Designing a nanobody against a bacterial UPF0033 domain-containing protein

The target, a bacterial UPF0033 domain-containing protein or one domain of it: MVNLIVDAKGLACPLPIVKAKKGIDSLEAGQIMEVLTTDKGSMKDFQAWVHQTKHELIEAKEDQGVFTFTVKKRS

The starting nanobody: EVQLVESGGGLVQPGGSLRLSCAASGGDLSNDFVGWFRQAPGKEREFVAAILDKAGFIAYADSVKGRFTISADNSKNTAYLQMNSLKPEDTAVYYCAKFGEFREADWGQGTLVTVSS

Co-folded model of the target and the binder:
């Protein structure tokens, strides 16, 4: 169940991650955020960001230039 | 109001190194994303590197990975970009930017890096 959707389509690095951080900071542990991006570096950036912050990347997919990241806040 | 001042640019031979500095005043860099961008003549401004020091997050553009290192020194409220193994294609004006909760980033005035033999 997605608790927050963050639309970062059309934004260049690092703005998708900036917007995602603002979004996840508004969540409580265990809640889920979905982030939509179109920046071609997003797959690497979000994998790194989620790893560094110790959140959980439930799903990362790309479809026709749109990346979708499903992130669960760990704490 | 945060003010950013870049320094450290100059003329360097291919294979050389430079360290750019982005000194901040009027605000704290450690709580926000700080990034380096560059713009070569006739090209769009492009992302180089970003750091969110509080989260330990660092990202680089593919074109600079392994050659450039972004860091921050919170005691001096300064971010750095160490540029090694410089190439002619790295020639650009380099800008520092701070991304807070505001819609617009705070930008410095830029520092010129020229890589030429």

The target site is mostly helical. It offers nonpolar Leu11, Cys13, Pro14, Leu15, Ile17 and Val18, positive Lys19, Lys21 and Lys22, and a stretch bearing Asp45, Ala48, Trp49, Gln52 and Thr53.

All structures and binding outcomes here are computed, with no experiment behind them. Numbering is sequential along each chain, without an antibody scheme. Mutations are always in the binder, and each variant is compared with the working design, the best so far.

Would serine in place of Lys54 (CDR2) and aspartate in place of Glu101 (CDR3) tighten or loosen the grip? The starting nanobody cannot be placed reliably, so their original contacts are unknown.

Result: Tighten it, by prediction, and this becomes the working design. Asp101 forms a salt bridge with target Lys22, while Ser54 finds no steady partner. Charge pairing plausibly helps, though either mutation could be responsible.

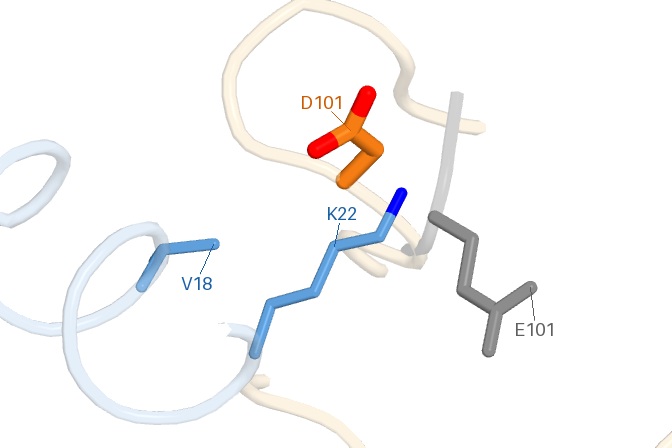
Aspartate (orange) replaces Glu101 (gray), with target Val18 and Lys22 in blue. These views use one predicted model apiece and draw its polar contacts as dashes; the text follows the consensus of the predictions, so the two can differ.

How should we classify isoleucine in place of Phe33 (CDR1) with valine in place of Ala55 (CDR2): enhancing, neutral or detrimental? Phe33 rests on target Ile17, Val18 and Lys21; Ala55 grazes target Gln52 and Thr53.

Result: Enhancing for predicted affinity, and both are kept. Ile33 meets target Pro14, Ile17 and Val18, while Val55 settles against the pair alanine only grazed. Both branched side chains may fit more snugly.

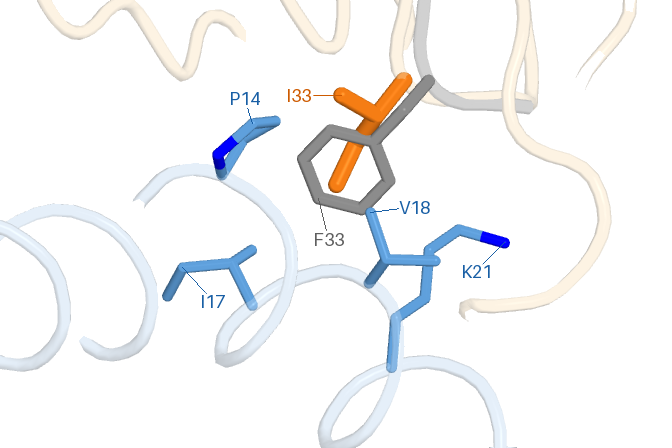
Isoleucine replaces Phe33, with target Pro14, Ile17, Val18 and Lys21.

With aspartate in place of Asn31 (CDR1), which has a backbone hydrogen bond to target Lys21, does the binder hold on any differently?

Result: Not really; the prediction is about the same, so Asn31 stays. Aspartate keeps that bond but adds no salt bridge here.

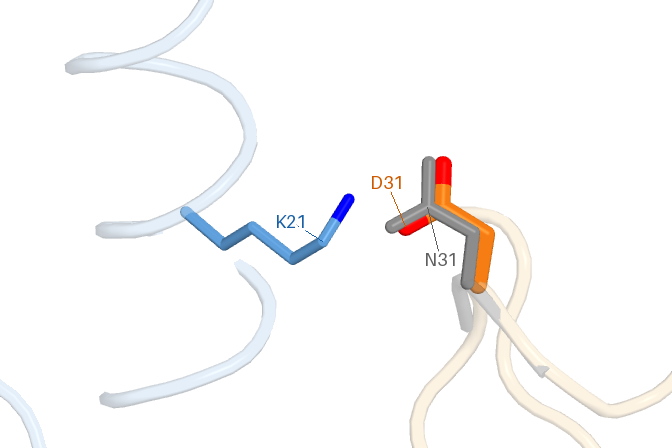
Aspartate replaces Asn31, with target Lys21.

Is a variant with phenylalanine in place of Ile33, serine in place of Gly56 (CDR2) and tyrosine in place of Phe99 (CDR3) predicted to bind better? On the target, Ile33 touches Pro14, Ile17 and Val18, Gly56 brushes Gln52, and Phe99 covers Pro14, Leu15 and Val18.

Result: No, predicted worse. Neither new ring reaches target Pro14, and binder Val55 leaves target Gln52, although binder Phe102 gains target Val18. Reduced packing around the proline may be the cost.

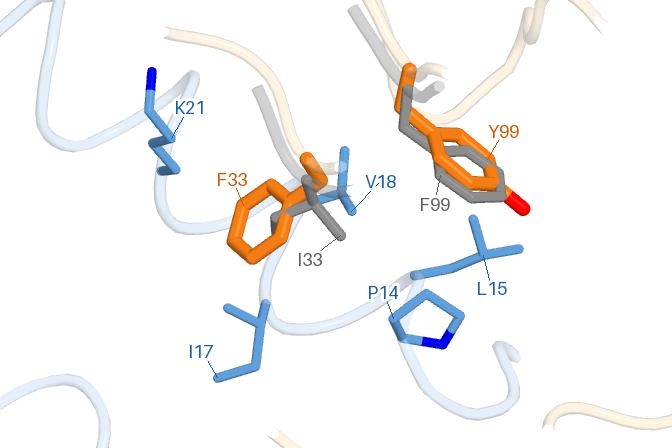
Phenylalanine replaces Ile33 and tyrosine replaces Phe99, with target Pro14, Leu15, Ile17, Val18 and Lys21.

Would aspartate in place of Asn31, tyrosine in place of Asp32 (CDR1) and threonine in place of Ile58 (CDR2) tighten or loosen the grip? Only Asn31 has a steady partner, target Lys21.

Result: Tighten it, in the model, and all three carry forward. Asp31 now adds a salt bridge to that lysine. Since aspartate alone made little difference, its companions probably matter, though neither steadily touches the target.

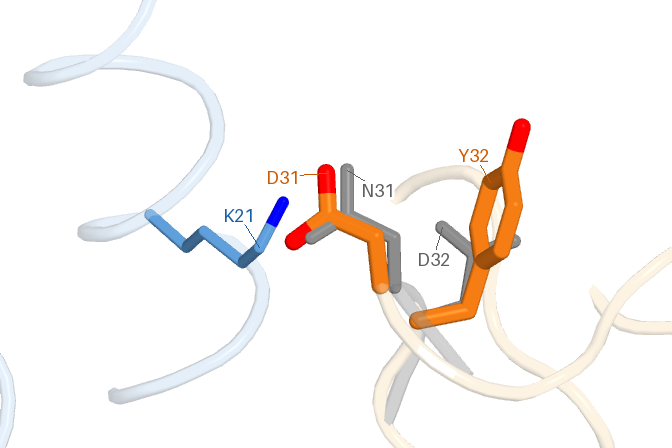
Aspartate replaces Asn31 and tyrosine replaces Asp32, with target Lys21.

Is asparagine in place of Asp31 with glutamate in place of Asp101 enhancing, neutral or detrimental? These aspartates pair with target Lys21 and Lys22, respectively.

Result: Detrimental to predicted affinity. Both salt bridges disappear. Asparagine lacks the charge, and glutamate, which only skims its lysine, may be too long to pair well.

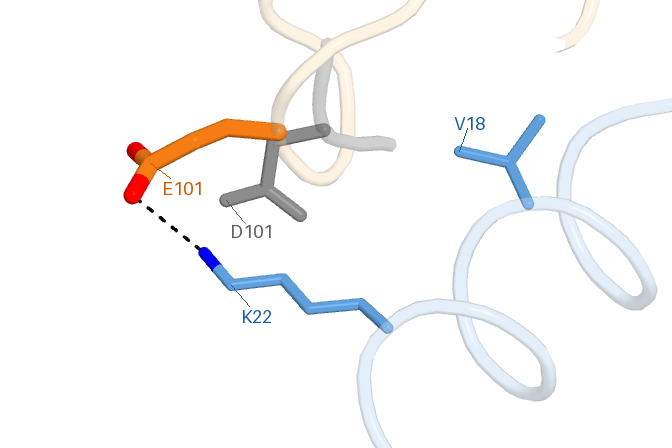
Glutamate replaces Asp101, with target Val18 and Lys22.

Does the hold change with asparagine in place of Asp31, phenylalanine in place of Ile33 and glutamate in place of Asp53 (CDR2)? Asp31 pairs with target Lys21, Ile33 now touches target Pro14 and Val18, and Asp53 has no steady partner.

Result: Yes, it is predicted to weaken. Asn31 only grazes the lysine, Phe33 trades target Pro14 for Ile17 and Lys21, and Glu53 stays unengaged. Losing either the salt bridge or the proline contact could explain it.

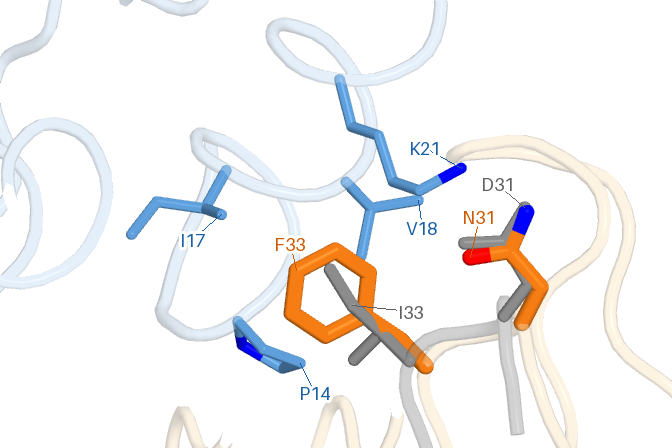
Phenylalanine replaces Ile33 and asparagine replaces Asp31, with target Pro14, Ile17, Val18 and Lys21.

Does aspartate in place of Phe102 (CDR3), whose ring lies against target Leu11 and Lys19, give a better predicted binder?

Result: No, predicted worse. Asp102 merely brushes target Lys22, and binder Asp101 loses its salt bridge there. Extra negative charge apparently cannot replace nonpolar packing, even among lysines.

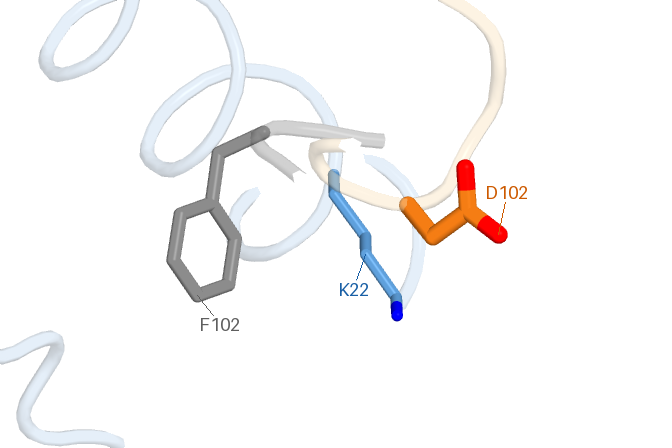
Aspartate replaces Phe102, with target Lys22 and the old binder overlaid on the new pose.

Would tyrosine in place of Ile33, which sits on target Pro14 and Val18, tighten or loosen the grip?

Result: Loosen it greatly, by prediction, leaving no reliable placement. This single mutation suggests that a bulky ring with a polar tip fits the nonpolar patch poorly.

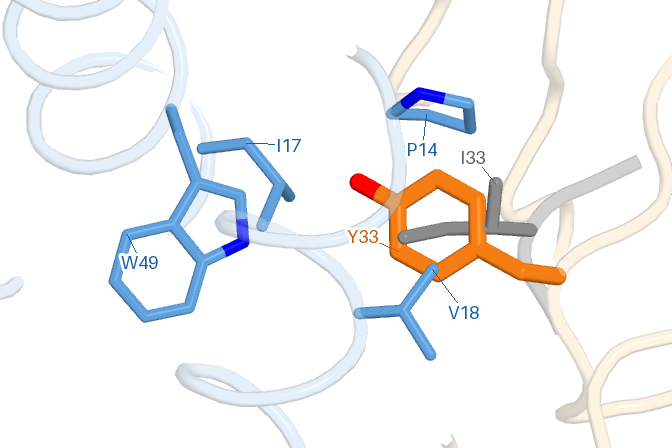
Tyrosine replaces Ile33, with target Pro14, Ile17, Val18 and Trp49.

How would you classify valine in place of Leu52 (CDR2), leucine in place of Val55 and proline in place of Phe99? On the target, Leu52 meets Lys21, Val55 meets Gln52 and Thr53, and Phe99 covers Pro14, Leu15 and Val18.

Result: Strongly detrimental in the model, with no dependable complex. Proline removes a broad ring and restricts the backbone, a plausible cause that we cannot separate from the other mutations.

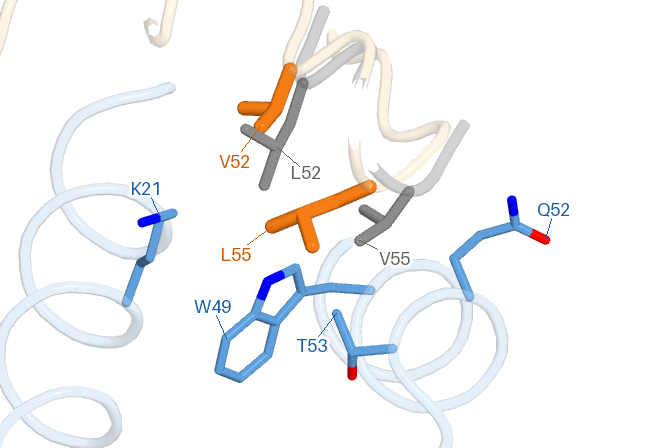
Leucine replaces Val55 and valine replaces Leu52, with target Lys21, Trp49, Gln52 and Thr53.

With tryptophan in place of Asp31, isoleucine in place of Phe57 (CDR2) and valine in place of Phe99, does the binder hold differently? Phe57 spans target Ile17, Asp45, Ala48 and Trp49; the other two engage target Lys21 and the Pro14 patch.

Result: Yes, its predicted hold is far weaker, and its position becomes uncertain. Giving up two rings and a charge together may remove too much of the interface.

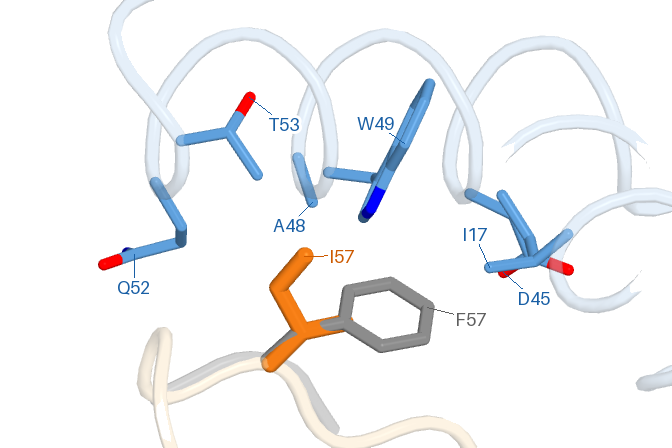
Isoleucine replaces Phe57, overlaid on the earlier pose, with target Ile17, Asp45, Ala48 and Trp49.

Is glycine in place of Ala50 (CDR2) with histidine in place of Val55 predicted to bind better? Ala50 touches target Pro14, and Val55 touches target Gln52 and Thr53.

Result: No, predicted far worse, without a trustworthy pose. Glycine may leave a gap beside the proline, or histidine may crowd the target helix.

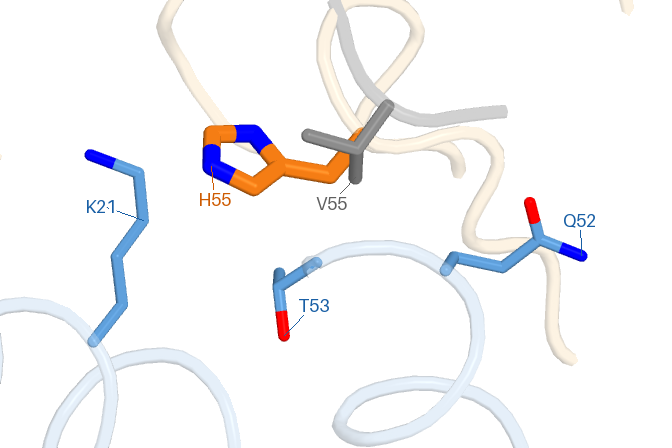
Histidine replaces Val55, overlaid on the earlier pose, with target Lys21, Gln52 and Thr53.

Would leucine in place of Ile33 and phenylalanine in place of Asp101 tighten or loosen the grip? Ile33 contacts target Pro14 and Val18, while Asp101 pairs with target Lys22.

Result: Loosen it sharply, as computed, with no clear placement. Phenylalanine cannot form the salt bridge, and leucine branches differently from isoleucine; either could matter.

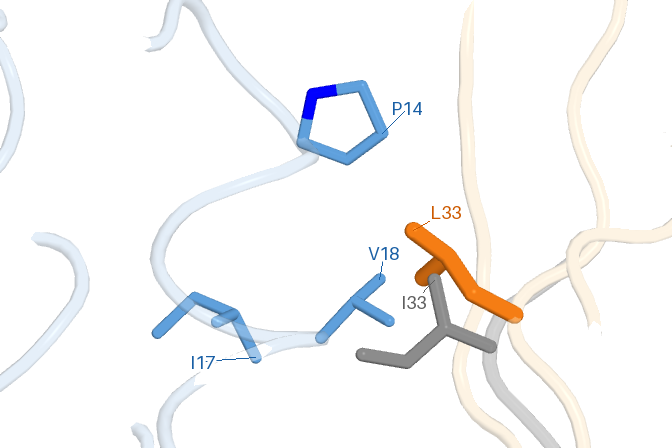
Leucine replaces Ile33, with target Pro14, Ile17 and Val18.

Is valine in place of both Ile33 and Phe57, with leucine in place of Phe99, enhancing, neutral or detrimental? Together the old residues cover the target's Pro14 patch and the surface around its Trp49.

Result: Severely detrimental to predicted affinity, and no convincing complex emerges. All three remain nonpolar but shrink, suggesting that size and shape matter beyond hydrophobicity.

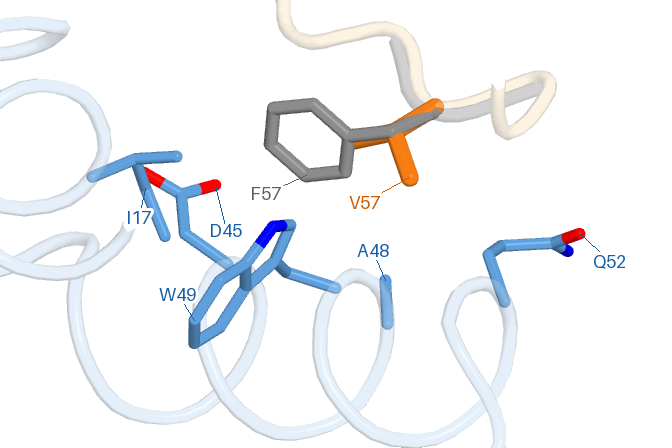
Valine replaces Phe57, overlaid on the earlier pose, with target Ile17, Asp45, Ala48 and Trp49.

Does the hold change with tyrosine in place of Ser30, a CDR1 residue without a steady target partner?

Result: Yes, it is predicted to improve, and tyrosine is kept. Tyr30 makes no lasting contact either, and binder Asp31 now lies near the like-charged target Asp25. The contacts do not explain this gain.

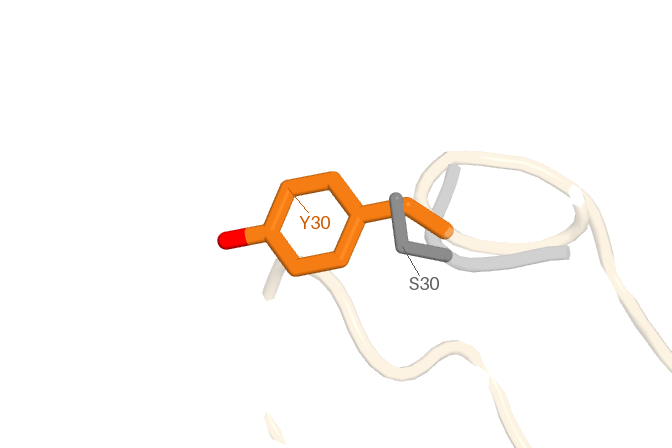
Tyrosine replaces Ser30, with no target residue close enough to draw.

Does asparagine in place of Asp31 with glutamate in place of Ala59 (CDR2) make a better predicted binder? Asp31 pairs with target Lys21 near target Asp25; Ala59 skims target Cys13 and Asp45.

Result: No, predicted far worse. Glu59 presses against both of alanine's neighbors, bringing its charge near target Asp39 and Asp45. Both lysine salt bridges vanish, and binder Phe102 leaves target Leu11. Repulsion and these losses probably outweigh new contacts from binder Ile33 and Gly56.

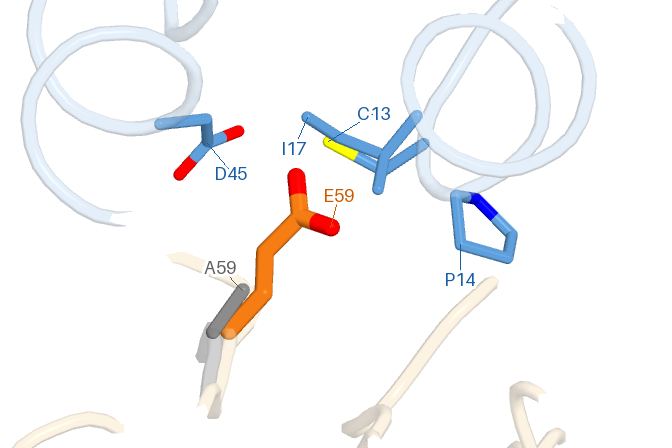
Glutamate replaces Ala59, with target Cys13, Pro14, Ile17 and Asp45.

Would threonine in place of Asp28 (CDR1), which makes no consistent target contact, tighten or loosen the grip?

Result: Neither, likely; predicted binding is comparable, so Asp28 stays. Threonine is equally unengaged.

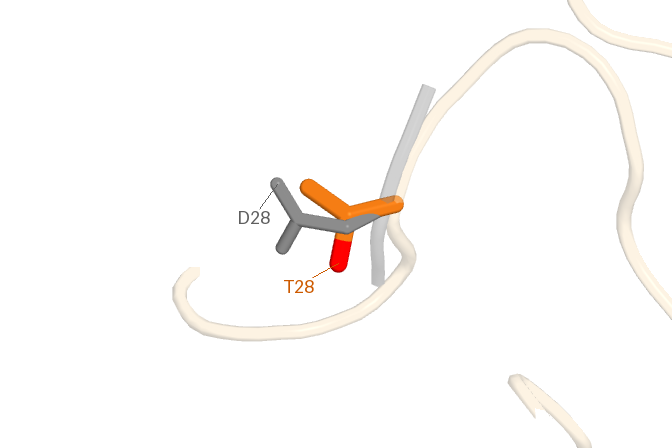
Threonine replaces Asp28, with no target residue close enough to draw.

How should we classify threonine in place of Asp53, which has no steady partner on the target?

Result: Enhancing, by prediction, and it joins the working design. The threonine makes no lasting contact itself, but binder Ile33 regains target Ile17, while target Gln52 gains a backbone hydrogen bond from binder Gly56 and packing from binder Phe57. The effect appears indirect, perhaps through CDR2 settling differently.

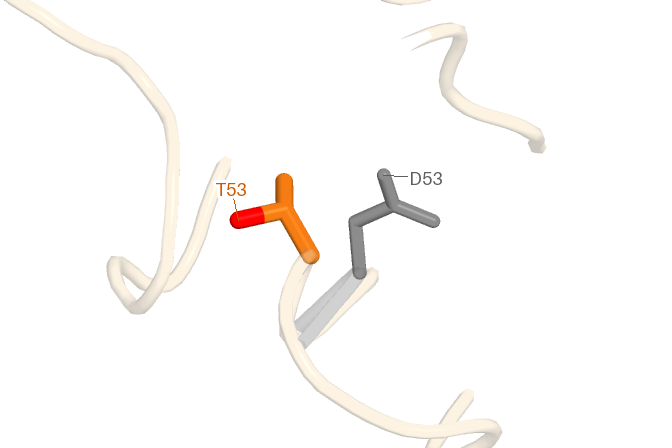
Threonine replaces Asp53, with no target residue close enough to draw.

With glutamate in place of Phe57, which lies across target Ile17, Asp45, Ala48, Trp49 and Gln52, does the binder hold differently?

Result: Yes, its predicted hold falls steeply, and it cannot be placed with confidence. Likely causes are the lost ring and a new negative charge near target Asp45.

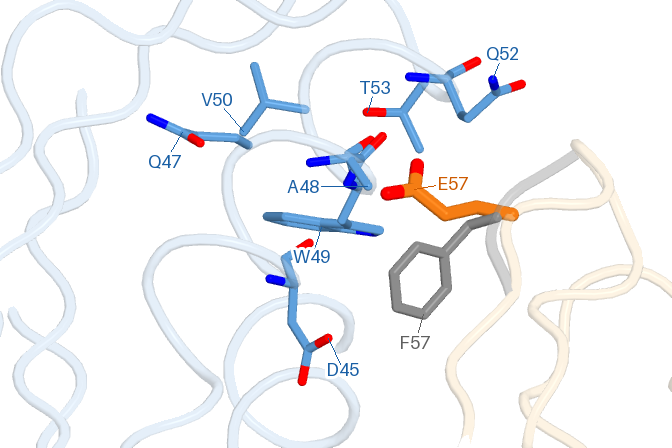
Glutamate replaces Phe57, overlaid on the earlier pose, with target Asp45, Ala48, Trp49 and Gln52.

The best design overall carries Tyr30, Asp31, Tyr32, Ile33, Thr53, Ser54, Val55, Thr58 and Asp101. It has a confidently modelled interface and is predicted to bind far better than the start.

Its sequence: EVQLVESGGGLVQPGGSLRLSCAASGGDLYDYIVGWFRQAPGKEREFVAAILTSVGFTAYADSVKGRFTISADNSKNTAYLQMNSLKPEDTAVYYCAKFGDFREADWGQGTLVTVSS

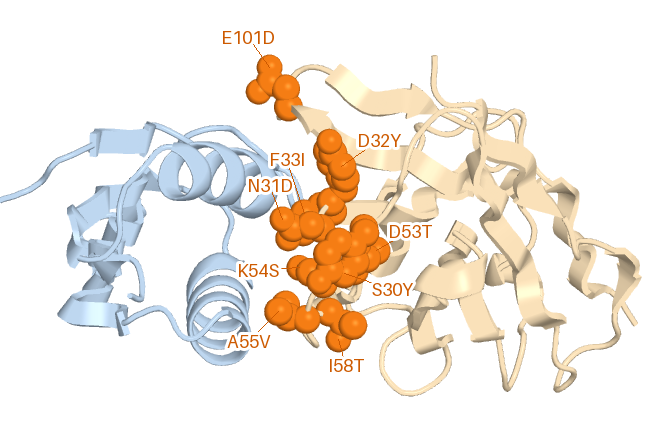
The final complex, with the target pale blue, the binder pale orange and side chains differing from the start as orange spheres.

What, then, does this target want? The predictions favor closely fitted nonpolar packing around its Pro14 and Val18, from binder Ile33 and Phe99, with binder Ala50 and framework Phe37 and Phe47 also meeting the proline. They favor keeping binder Phe57 against target Trp49 and binder Phe102 against target Leu11 and Lys19. Aspartates at binder positions 31 and 101 suit target Lys21 and Lys22, and compact valine at binder position 55 suits target Gln52, though the support for these comes from combined mutations. Binder Tyr30 and Thr53 help without steady contact.

In the binder, the predictions argue against aromatic rings at 33, acids at 57 or 102 and, less certainly, an acid at 59 or shrinking several packing residues at once.